The target is a PepSY domain-containing protein from the Rhizobium/Agrobacterium group.

Target sequence: MVRPQVLDGVKSGRYRSLREVLANVNMPEGSRLIDVDLRHMTGGDFYLLTIKDVSGRFRTLKVDARTGKPP

Starting nanobody, numbered sequentially along the chain: QVQLQESGGGLVQAGGSLKLSCTASGLIYDLLIMGWFRQIARKKREFVASIILVGSDTNYLDSVKGRFIISRDDAKNTLYLQMNSLKPEDTAVYYCAAKELRFRGDSPYGYDYWGQGTQVTVSS

Here is the predicted structure of the unmutated complex.
């Protein structure tokens, strides 16, 4: 059985876990997390956090999956 | 690797209530989101509600907000959908769905695992 690449990266220590990322990310006040995906980009892999702010607008926050920090 | 089993569907009069359950088993510890979708015959599956399993944020289709309540019991690995003030237009097959954290884009409707569905029929 082939494991998903994301889970292999977290288990091997290559990526910071989502729980660690969410504990450290500066979410805009009153925003809600809607979805999370990973994206391969030049310069590394990034968590893409889709959030909905208090005005009802969707925004995407990027977090480097290896460091757990913004790009 | 994850199995989802829905229950609790049935026939109910307009204005009535039903509570759907979805029990998850298998490799469930890496799930990110669970949710409910519904399908009216031969139409695309429609998002109904979701809950983010880290932090518990919930989201709802506008037309069900205030009437449907998503919740979970982590001890039982069970997701619920309490459906109140049901209307004939809520008649559909309801599907439980789950998403792992993944690279973008491979699964129908953004979710990796799906149950077989449970029929909800709301009579006038």
């Amino acid at each position: 059985m082939v494991r998903p690449q994301v889970l292999d990266g977290v288990k091997s220590g290559r990526y910071r876990s989502l729980r660690e990322v969410l504990a450290n990310v500066n979410m805009p006040e009153g925003s809600r997390l809607i979805d999370v995906d990973l994206r391969h980009m030049t310069g590394g892999d990034f968590y893409l956090l889709t959030i909905k702010d208090v005005s009802g607008r969707f925004r995407t926050l990027k977090v480097d999956a290896r460091t757990g920090k913004p790009p | 690797q994850v199995q989802l089993q829905e229950s609790g569907g049935g026939l109910v009069q307009a204005g009535g209530s039903l509570k759907l359950s979805c029990t998850a088993s298998g490799l469930i510890y890496d799930l990110l989101i669970m949710g409910w979708f519904r399908q009216i015959a031969r139409k695309k599956r429609e998002f109904v509600a979701s809950i983010i399993l880290v932090g518990s944020d919930t989201n709802y289709l506008d037309s069900v907000k205030g009437r449907f309540i998503i919740s979970r019991d982590d001890a039982k690995n069970t997701l619920y959908l309490q459906m109140n003030s049901l209307k004939p237009e809520d008649t559909a097959v309801y599907y439980c769905a789950a998403k792992e954290l993944r690279f973008r884009g491979d699964s129908p409707y953004g979710y990796d695992y799906w149950g077989q569905g449970t029929q909800v029929t709301v009579s006038s």

Every structure here is computed, and every verdict on binding comes from a prediction, not a measurement.

## Position 33 in CDR1

The I33Y variant is a poorer predicted binder than the starting design. The nanobody's Ile33 rests against Asp35 on a target strand, and with tyrosine there the model finds no reliable placement for the binder. The larger ring may not fit the space. The starting design remains the current lead.

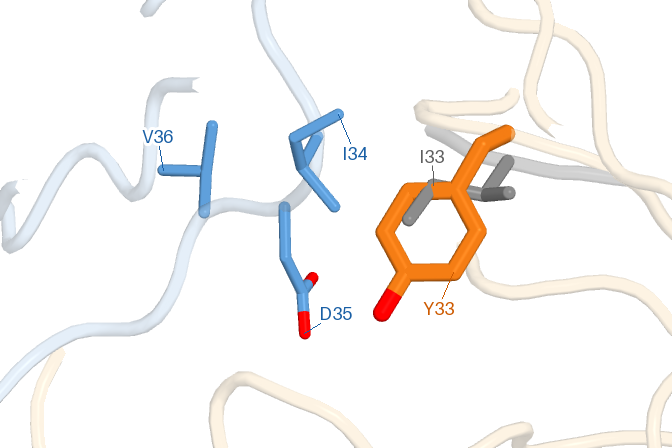
I33Y is overlaid on the earlier pose near target Ile34, Asp35 and Val36, with the old side chain gray, the new one orange and the target blue. Each close-up shows one of several predicted models, with close polar atoms joined by dashes; a bond that most other predictions lack is treated as absent in the text.

## Alanine at 59, histidine at 103

Together, N59A and F103H are disfavored by the calculation. Asn59 in CDR2 hydrogen-bonds to target Arg32, while Phe103 in CDR3 lies against target Gln5, Val6, Tyr15, Leu38, Arg39 and His40. Alanine cannot make that bond, and histidine is smaller and more polar than phenylalanine. The variant's pose is uncertain, and either edit could be responsible.

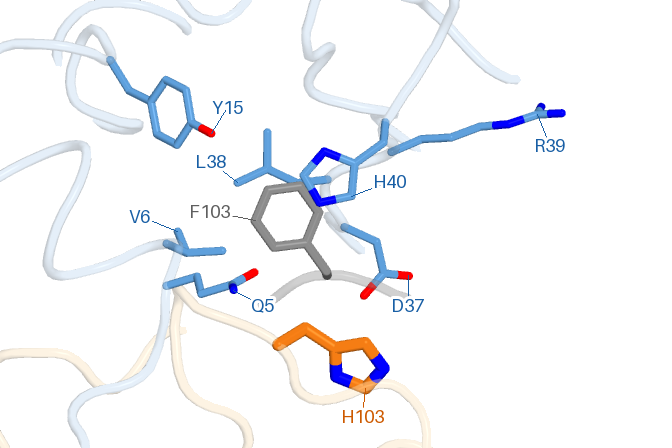
F103H is overlaid on the earlier pose near target Val6, Tyr15, Leu38, Arg39 and His40.

## Phenylalanine at 59, valine at 103

Pairing N59F with F103V makes the nanobody less likely to bind, by the model, and again no dependable pose emerges. Phenylalanine cannot replace Asn59's hydrogen bond to target Arg32, and valine has much less reach than Phe103. The two effects cannot be separated here, and neither edit is kept.

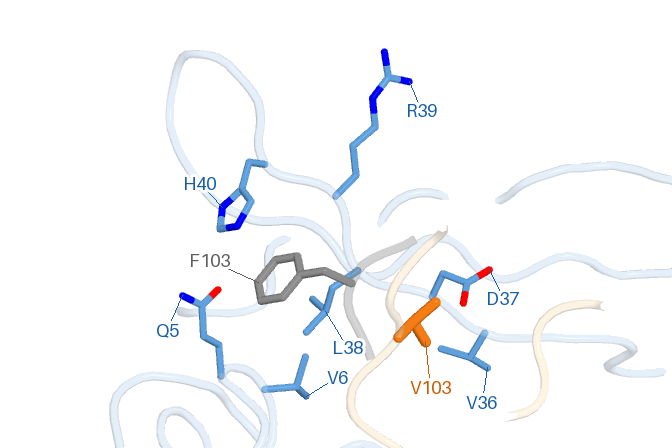
F103V is overlaid on the earlier pose near target Val6, Leu38, Arg39 and His40.

## Positions 104 and 105 in CDR3

With R104G and G105P, the nanobody is expected to be a stronger binder, and this variant becomes the current lead. Arg104 made a backbone hydrogen bond with target Leu38, but it also held a positive charge close to target Arg39. Gly104 only grazes Arg39, and position 105 has no lasting target contact as either glycine or proline.

The pose shifts. The binder's Asp106 gains a salt bridge with Arg39 and its Asn59 meets target Ile34, while Asp57 loses its packing against target Arg32 and Phe103 leaves target Gln5. Relief of charge repulsion is a plausible reason for the gain, but so is a loop reshaped by glycine and proline.

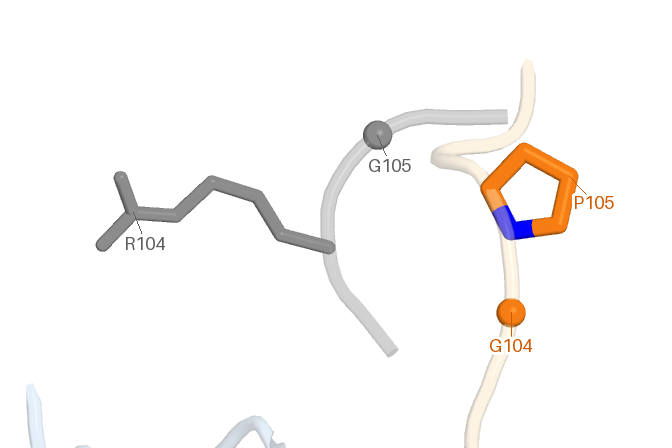
R104G and G105P are shown with the old binder overlaid on the new pose, with no target residue near enough to draw.

## Valine at 52

I52V is expected to be a much weaker binder than the current lead. Ile52 in CDR2 sits against Leu33 on a target strand, and the valine variant cannot be placed with any certainty. Valine is just one carbon shorter, which suggests that this hydrophobic contact depends on a close fit.

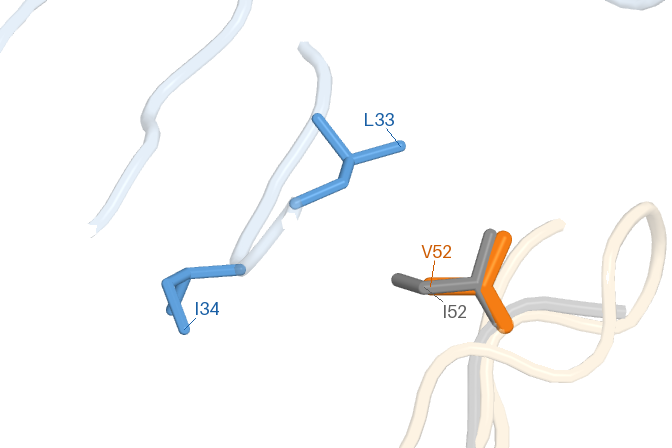
I52V is overlaid on the earlier pose beside target Leu33 and Ile34.

## Valine at 27, tryptophan at 103

The calculation strongly disfavors L27V combined with F103W. Leu27 in CDR1 only brushes target Arg3, whereas Phe103 now nestles among target Val6, Tyr15, Leu38, Arg39, His40 and Asp45. The variant has no trustworthy pose. Tryptophan may be too large for that site, though the edit at 27 could also disturb CDR1, and both are dropped.

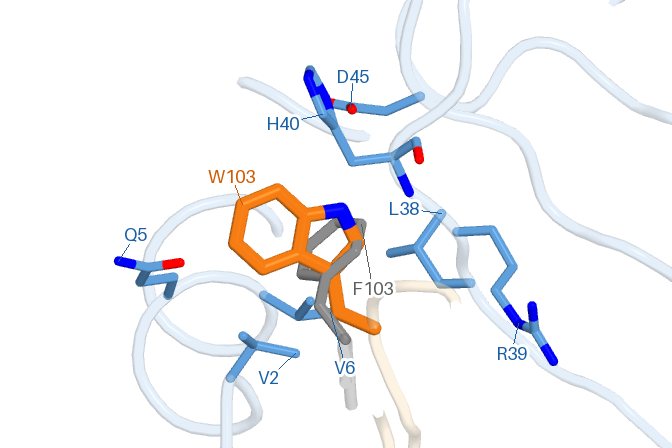
F103W is shown among target residues including Val6, Leu38, Arg39, His40 and Asp45.

## Position 58 in CDR2

T58Y gives a far poorer predicted binder. Thr58 hydrogen-bonds to target Arg32 through its backbone, which tyrosine could do in principle, yet the model no longer settles on a pose. The contacts do not explain this, although threonine may help hold the local backbone in shape.

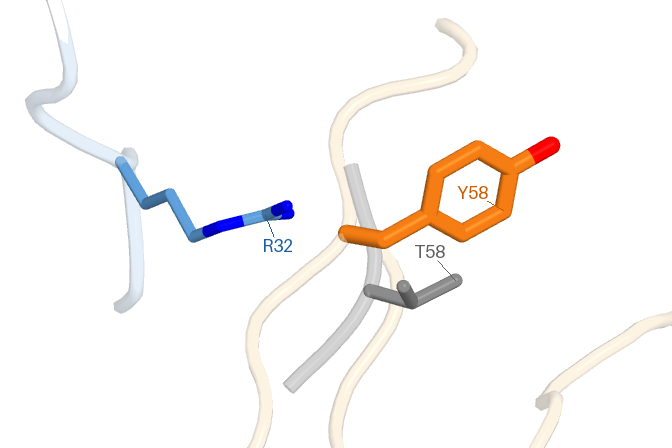
T58Y is shown next to target Arg32.

## Histidine at 52

By the model, the I52H variant is much less likely to bind. It puts a flat, polar ring where Ile52 meets target Leu33, and the binder's position becomes uncertain. Taken with valine, this suggests that the site needs both the greasy character and the particular shape of isoleucine, which stays.

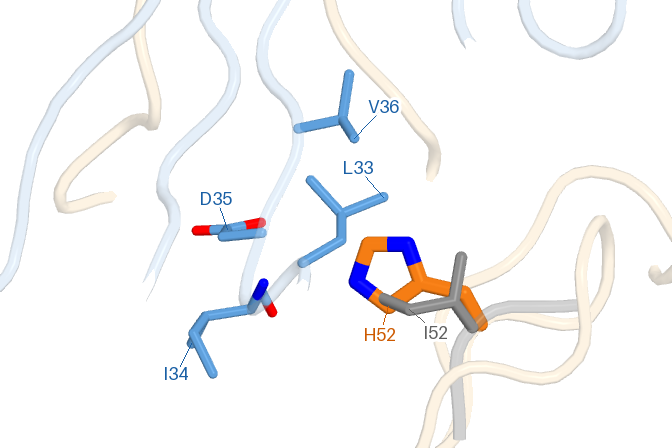
I52H is overlaid on the earlier pose beside target Leu33, Ile34, Asp35 and Val36.

## Valine alone at 103

On its own, F103V is disfavored by the calculation. Val103 still touches target Leu38 and His40 but no longer reaches Val6, Tyr15, Arg39 or Asp45. Elsewhere, the binder's Arg102 gains a backbone hydrogen bond with Leu38, and its Lys99 loses a bond to the backbone of target Val36. The small side chain probably leaves too much of the site unfilled.

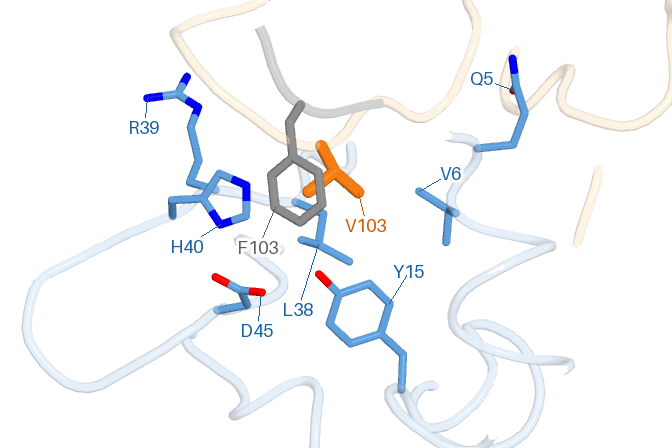
F103V is shown with target Val6, Tyr15, Leu38, Arg39, His40 and Asp45.

## Position 106 in CDR3

D106S yields a better predicted binder and takes over as the current lead. The edit gives up Asp106's salt bridge with target Arg39, and Ser106 makes only glancing contact with target Asp37. The contacts alone do not account for the gain. One possibility is that a negative charge so near Asp37 costs more than the salt bridge repays, making a neutral side chain the better fit.

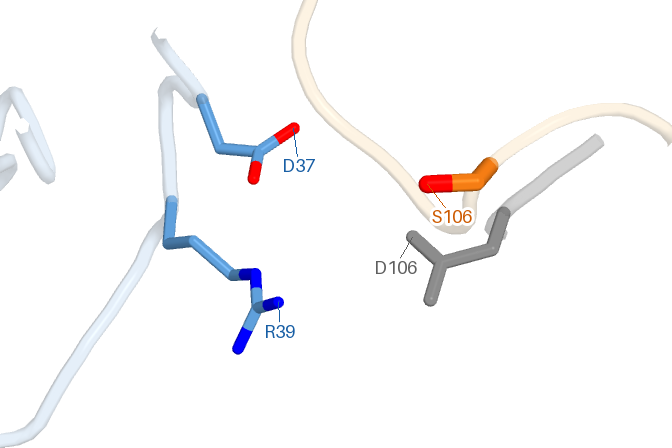
D106S is shown near target Asp37 and Arg39.

## Valine at 103, with Ser106 in place

Made in the new lead, F103V is expected to be a weaker binder. This time valine reaches target Val6 as well as Leu38 and His40, and the binder's Leu101 picks up target Val36. The ring's contacts with target Tyr15, Arg39 and Asp45 are still lost, so the preference for phenylalanine holds in both backgrounds.

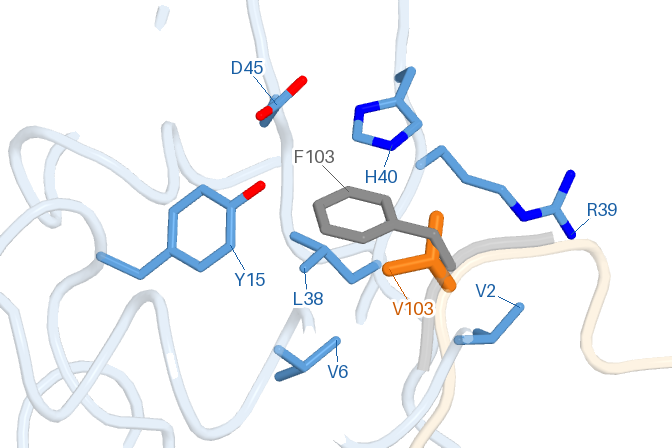
F103V is shown in the Ser106 background with target Val6, Tyr15, Leu38, Arg39, His40 and Asp45.

## Position 31 in CDR1

The L31V variant is less likely to bind, according to the model. Neither leucine nor valine keeps a consistent hold on the target from this position, so the contacts offer no explanation. Leu31 may help shape CDR1, and it is retained.

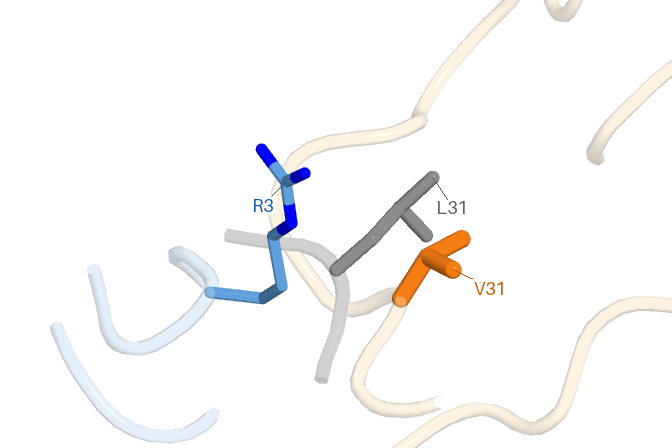
L31V is shown near target Arg3.

## Proline at 32, valine at 57

Combining L32P and D57V produces a poorer predicted binder. In CDR1, Leu32 lies against target Val36, while its replacement Pro32 touches Leu18 on a target helix. In CDR2, Val57 keeps Asp57's packing against target Leu33 but cannot form the hydrogen bond to that residue's backbone.

The binder's Asp30 also parts from target Leu7, and its Val54 from target Arg19. The missing bond or proline's constraint on the loop could each explain the result, and neither edit is carried forward.

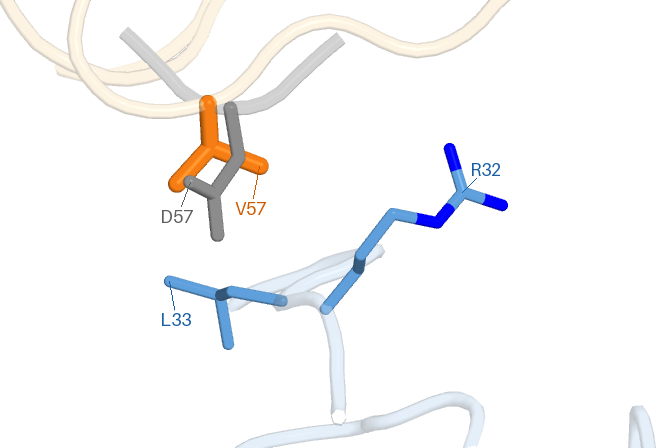
D57V is shown beside target Arg32 and Leu33.

## Methionine at 103

The calculation disfavors F103M. Methionine preserves the contacts with target Leu38, Arg39, His40 and Asp45, but misses Val6 and Tyr15. The binder's Leu101 gains target Val36 and the backbone of its Gly104 bonds to Arg39, without making up the difference. Like valine, a flexible methionine seems unable to span the site as the phenyl ring does.

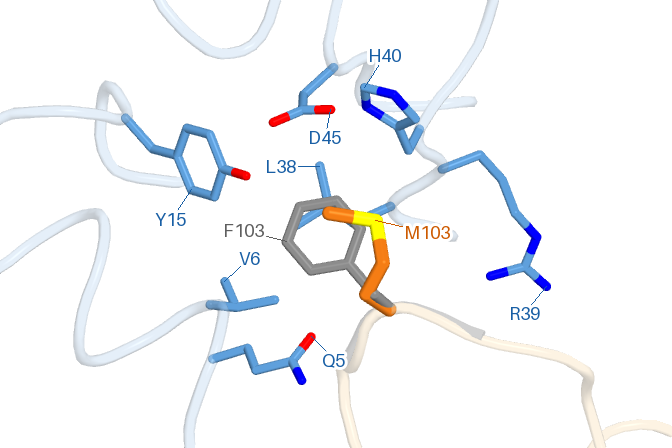
F103M is shown with target Val6, Tyr15, Leu38, Arg39, His40 and Asp45.

## Phenylalanine at 101

With L101F, the nanobody is expected to be a weaker binder. Leu101 in CDR3 sits in a hydrophobic patch formed by target Val6, Leu18 and Tyr47. Phe101 keeps Val6 and Tyr47 but trades Leu18 for Leu7. The ring is suitably nonpolar, so the likelier problem is its size or shape.

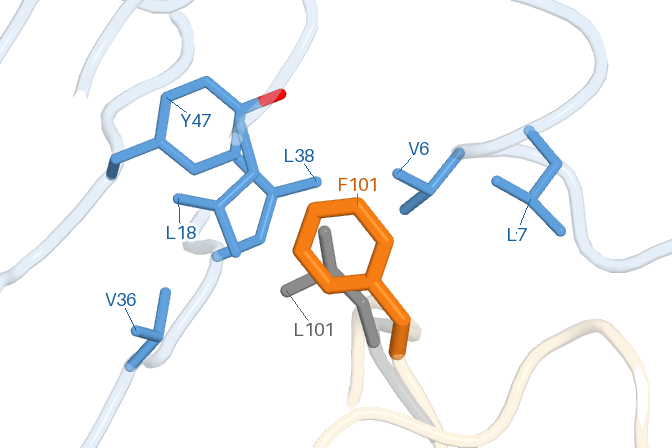
L101F is shown among target Val6, Leu7, Leu18, Val36, Leu38 and Tyr47.

## Valine at 101

L101V is a much poorer predicted binder. Val101 touches target Val6 and Leu38 but loses both Leu18 and Tyr47, while the binder's Leu32 picks up Leu18. Valine is probably too short to fill the patch. Both replacements at 101 lose contact with Leu18, and the one that also loses Tyr47 fares worse, so leucine stays.

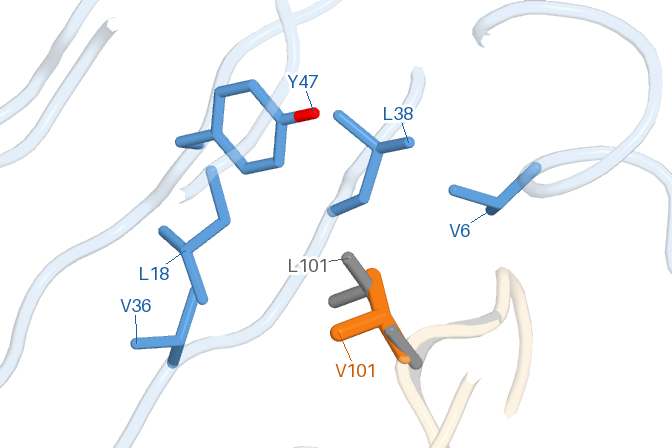
L101V is shown among target Val6, Leu18, Val36, Leu38 and Tyr47.

## Valine at 32

L32V is favored by the calculation and becomes the current lead. The side chain's contact moves from target Val36 to Leu18. The binder's Leu101 adds contacts with target Asp37 and Leu38, and its Asp57 again leans on target Arg32.

A smaller hydrophobic residue here may let the neighboring loops sit more closely against the target's strands. Touching Leu18 is no guarantee in itself, since Pro32 did so too, in a disfavored variant that also changed position 57.

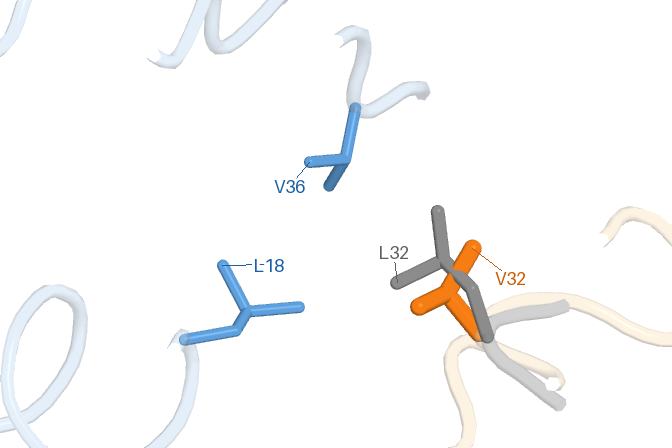
L32V is shown with target Leu18 and Val36.

## Leucine at 32, serine at 57

The variant carrying V32L and D57S is far less likely to bind, by the model. Leu32 returns from target Leu18 to Val36, and the binder's Leu101 loses target Asp37. Ser57 keeps the hydrogen bond to the backbone of target Leu33, but gives up Asp57's packing against Arg32 and Leu33.

Undoing the valine probably explains part of the drop. The size of the loss suggests that serine adds to it, perhaps because it is shorter and has no negative charge to offer Arg32. Neither edit is kept.

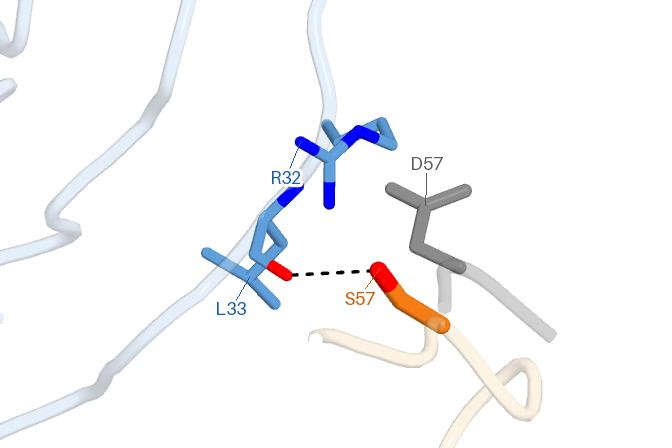
D57S is shown beside target Arg32 and Leu33.

## What this target wants

The best design overall carries L32V, R104G, G105P and D106S. It is a far better predicted binder than the starting nanobody, though the model is only moderately confident of its interface.

Final sequence: QVQLQESGGGLVQAGGSLKLSCTASGLIYDLVIMGWFRQIARKKREFVASIILVGSDTNYLDSVKGRFIISRDDAKNTLYLQMNSLKPEDTAVYYCAAKELRFGPSSPYGYDYWGQGTQVTVSS

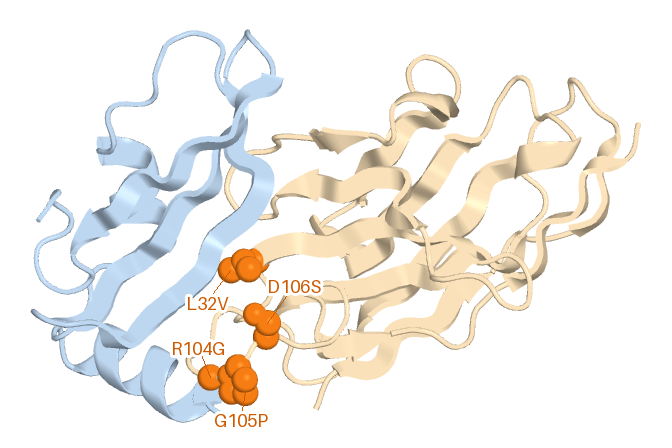
The final complex is shown with the target pale blue, the binder pale orange and the side chains that differ from the start as orange spheres.

The predictions favor closely fitted hydrophobic side chains. In CDR3, that means phenylalanine at 103, reaching from target Val6 and Tyr15 to the Leu38–His40 strand, and leucine at 101, against target Leu18 and Tyr47. In the other loops, they favor valine at 32 against target Leu18, isoleucine at 33 against Asp35, and isoleucine at 52 against Leu33 and Ile34.

Polar contacts line the target's strands. The binder's Asp57, Thr58 and Asn59 hydrogen-bond with target Arg32 and the backbone of Leu33, although 57 and 59 were only ever changed alongside other edits. Its Lys99, which was never varied, forms salt bridges with target Asp35 and Asp37. Near target Asp37 and Arg39, the calculation prefers an uncharged Gly104–Pro105–Ser106 stretch, even at the cost of a salt bridge.

The changes the predictions advise against are shrinking 52, 101 or 103, putting rings at 33, 52, 58 or 101, and swapping Leu31 for valine, even though that residue has no lasting contact with the target.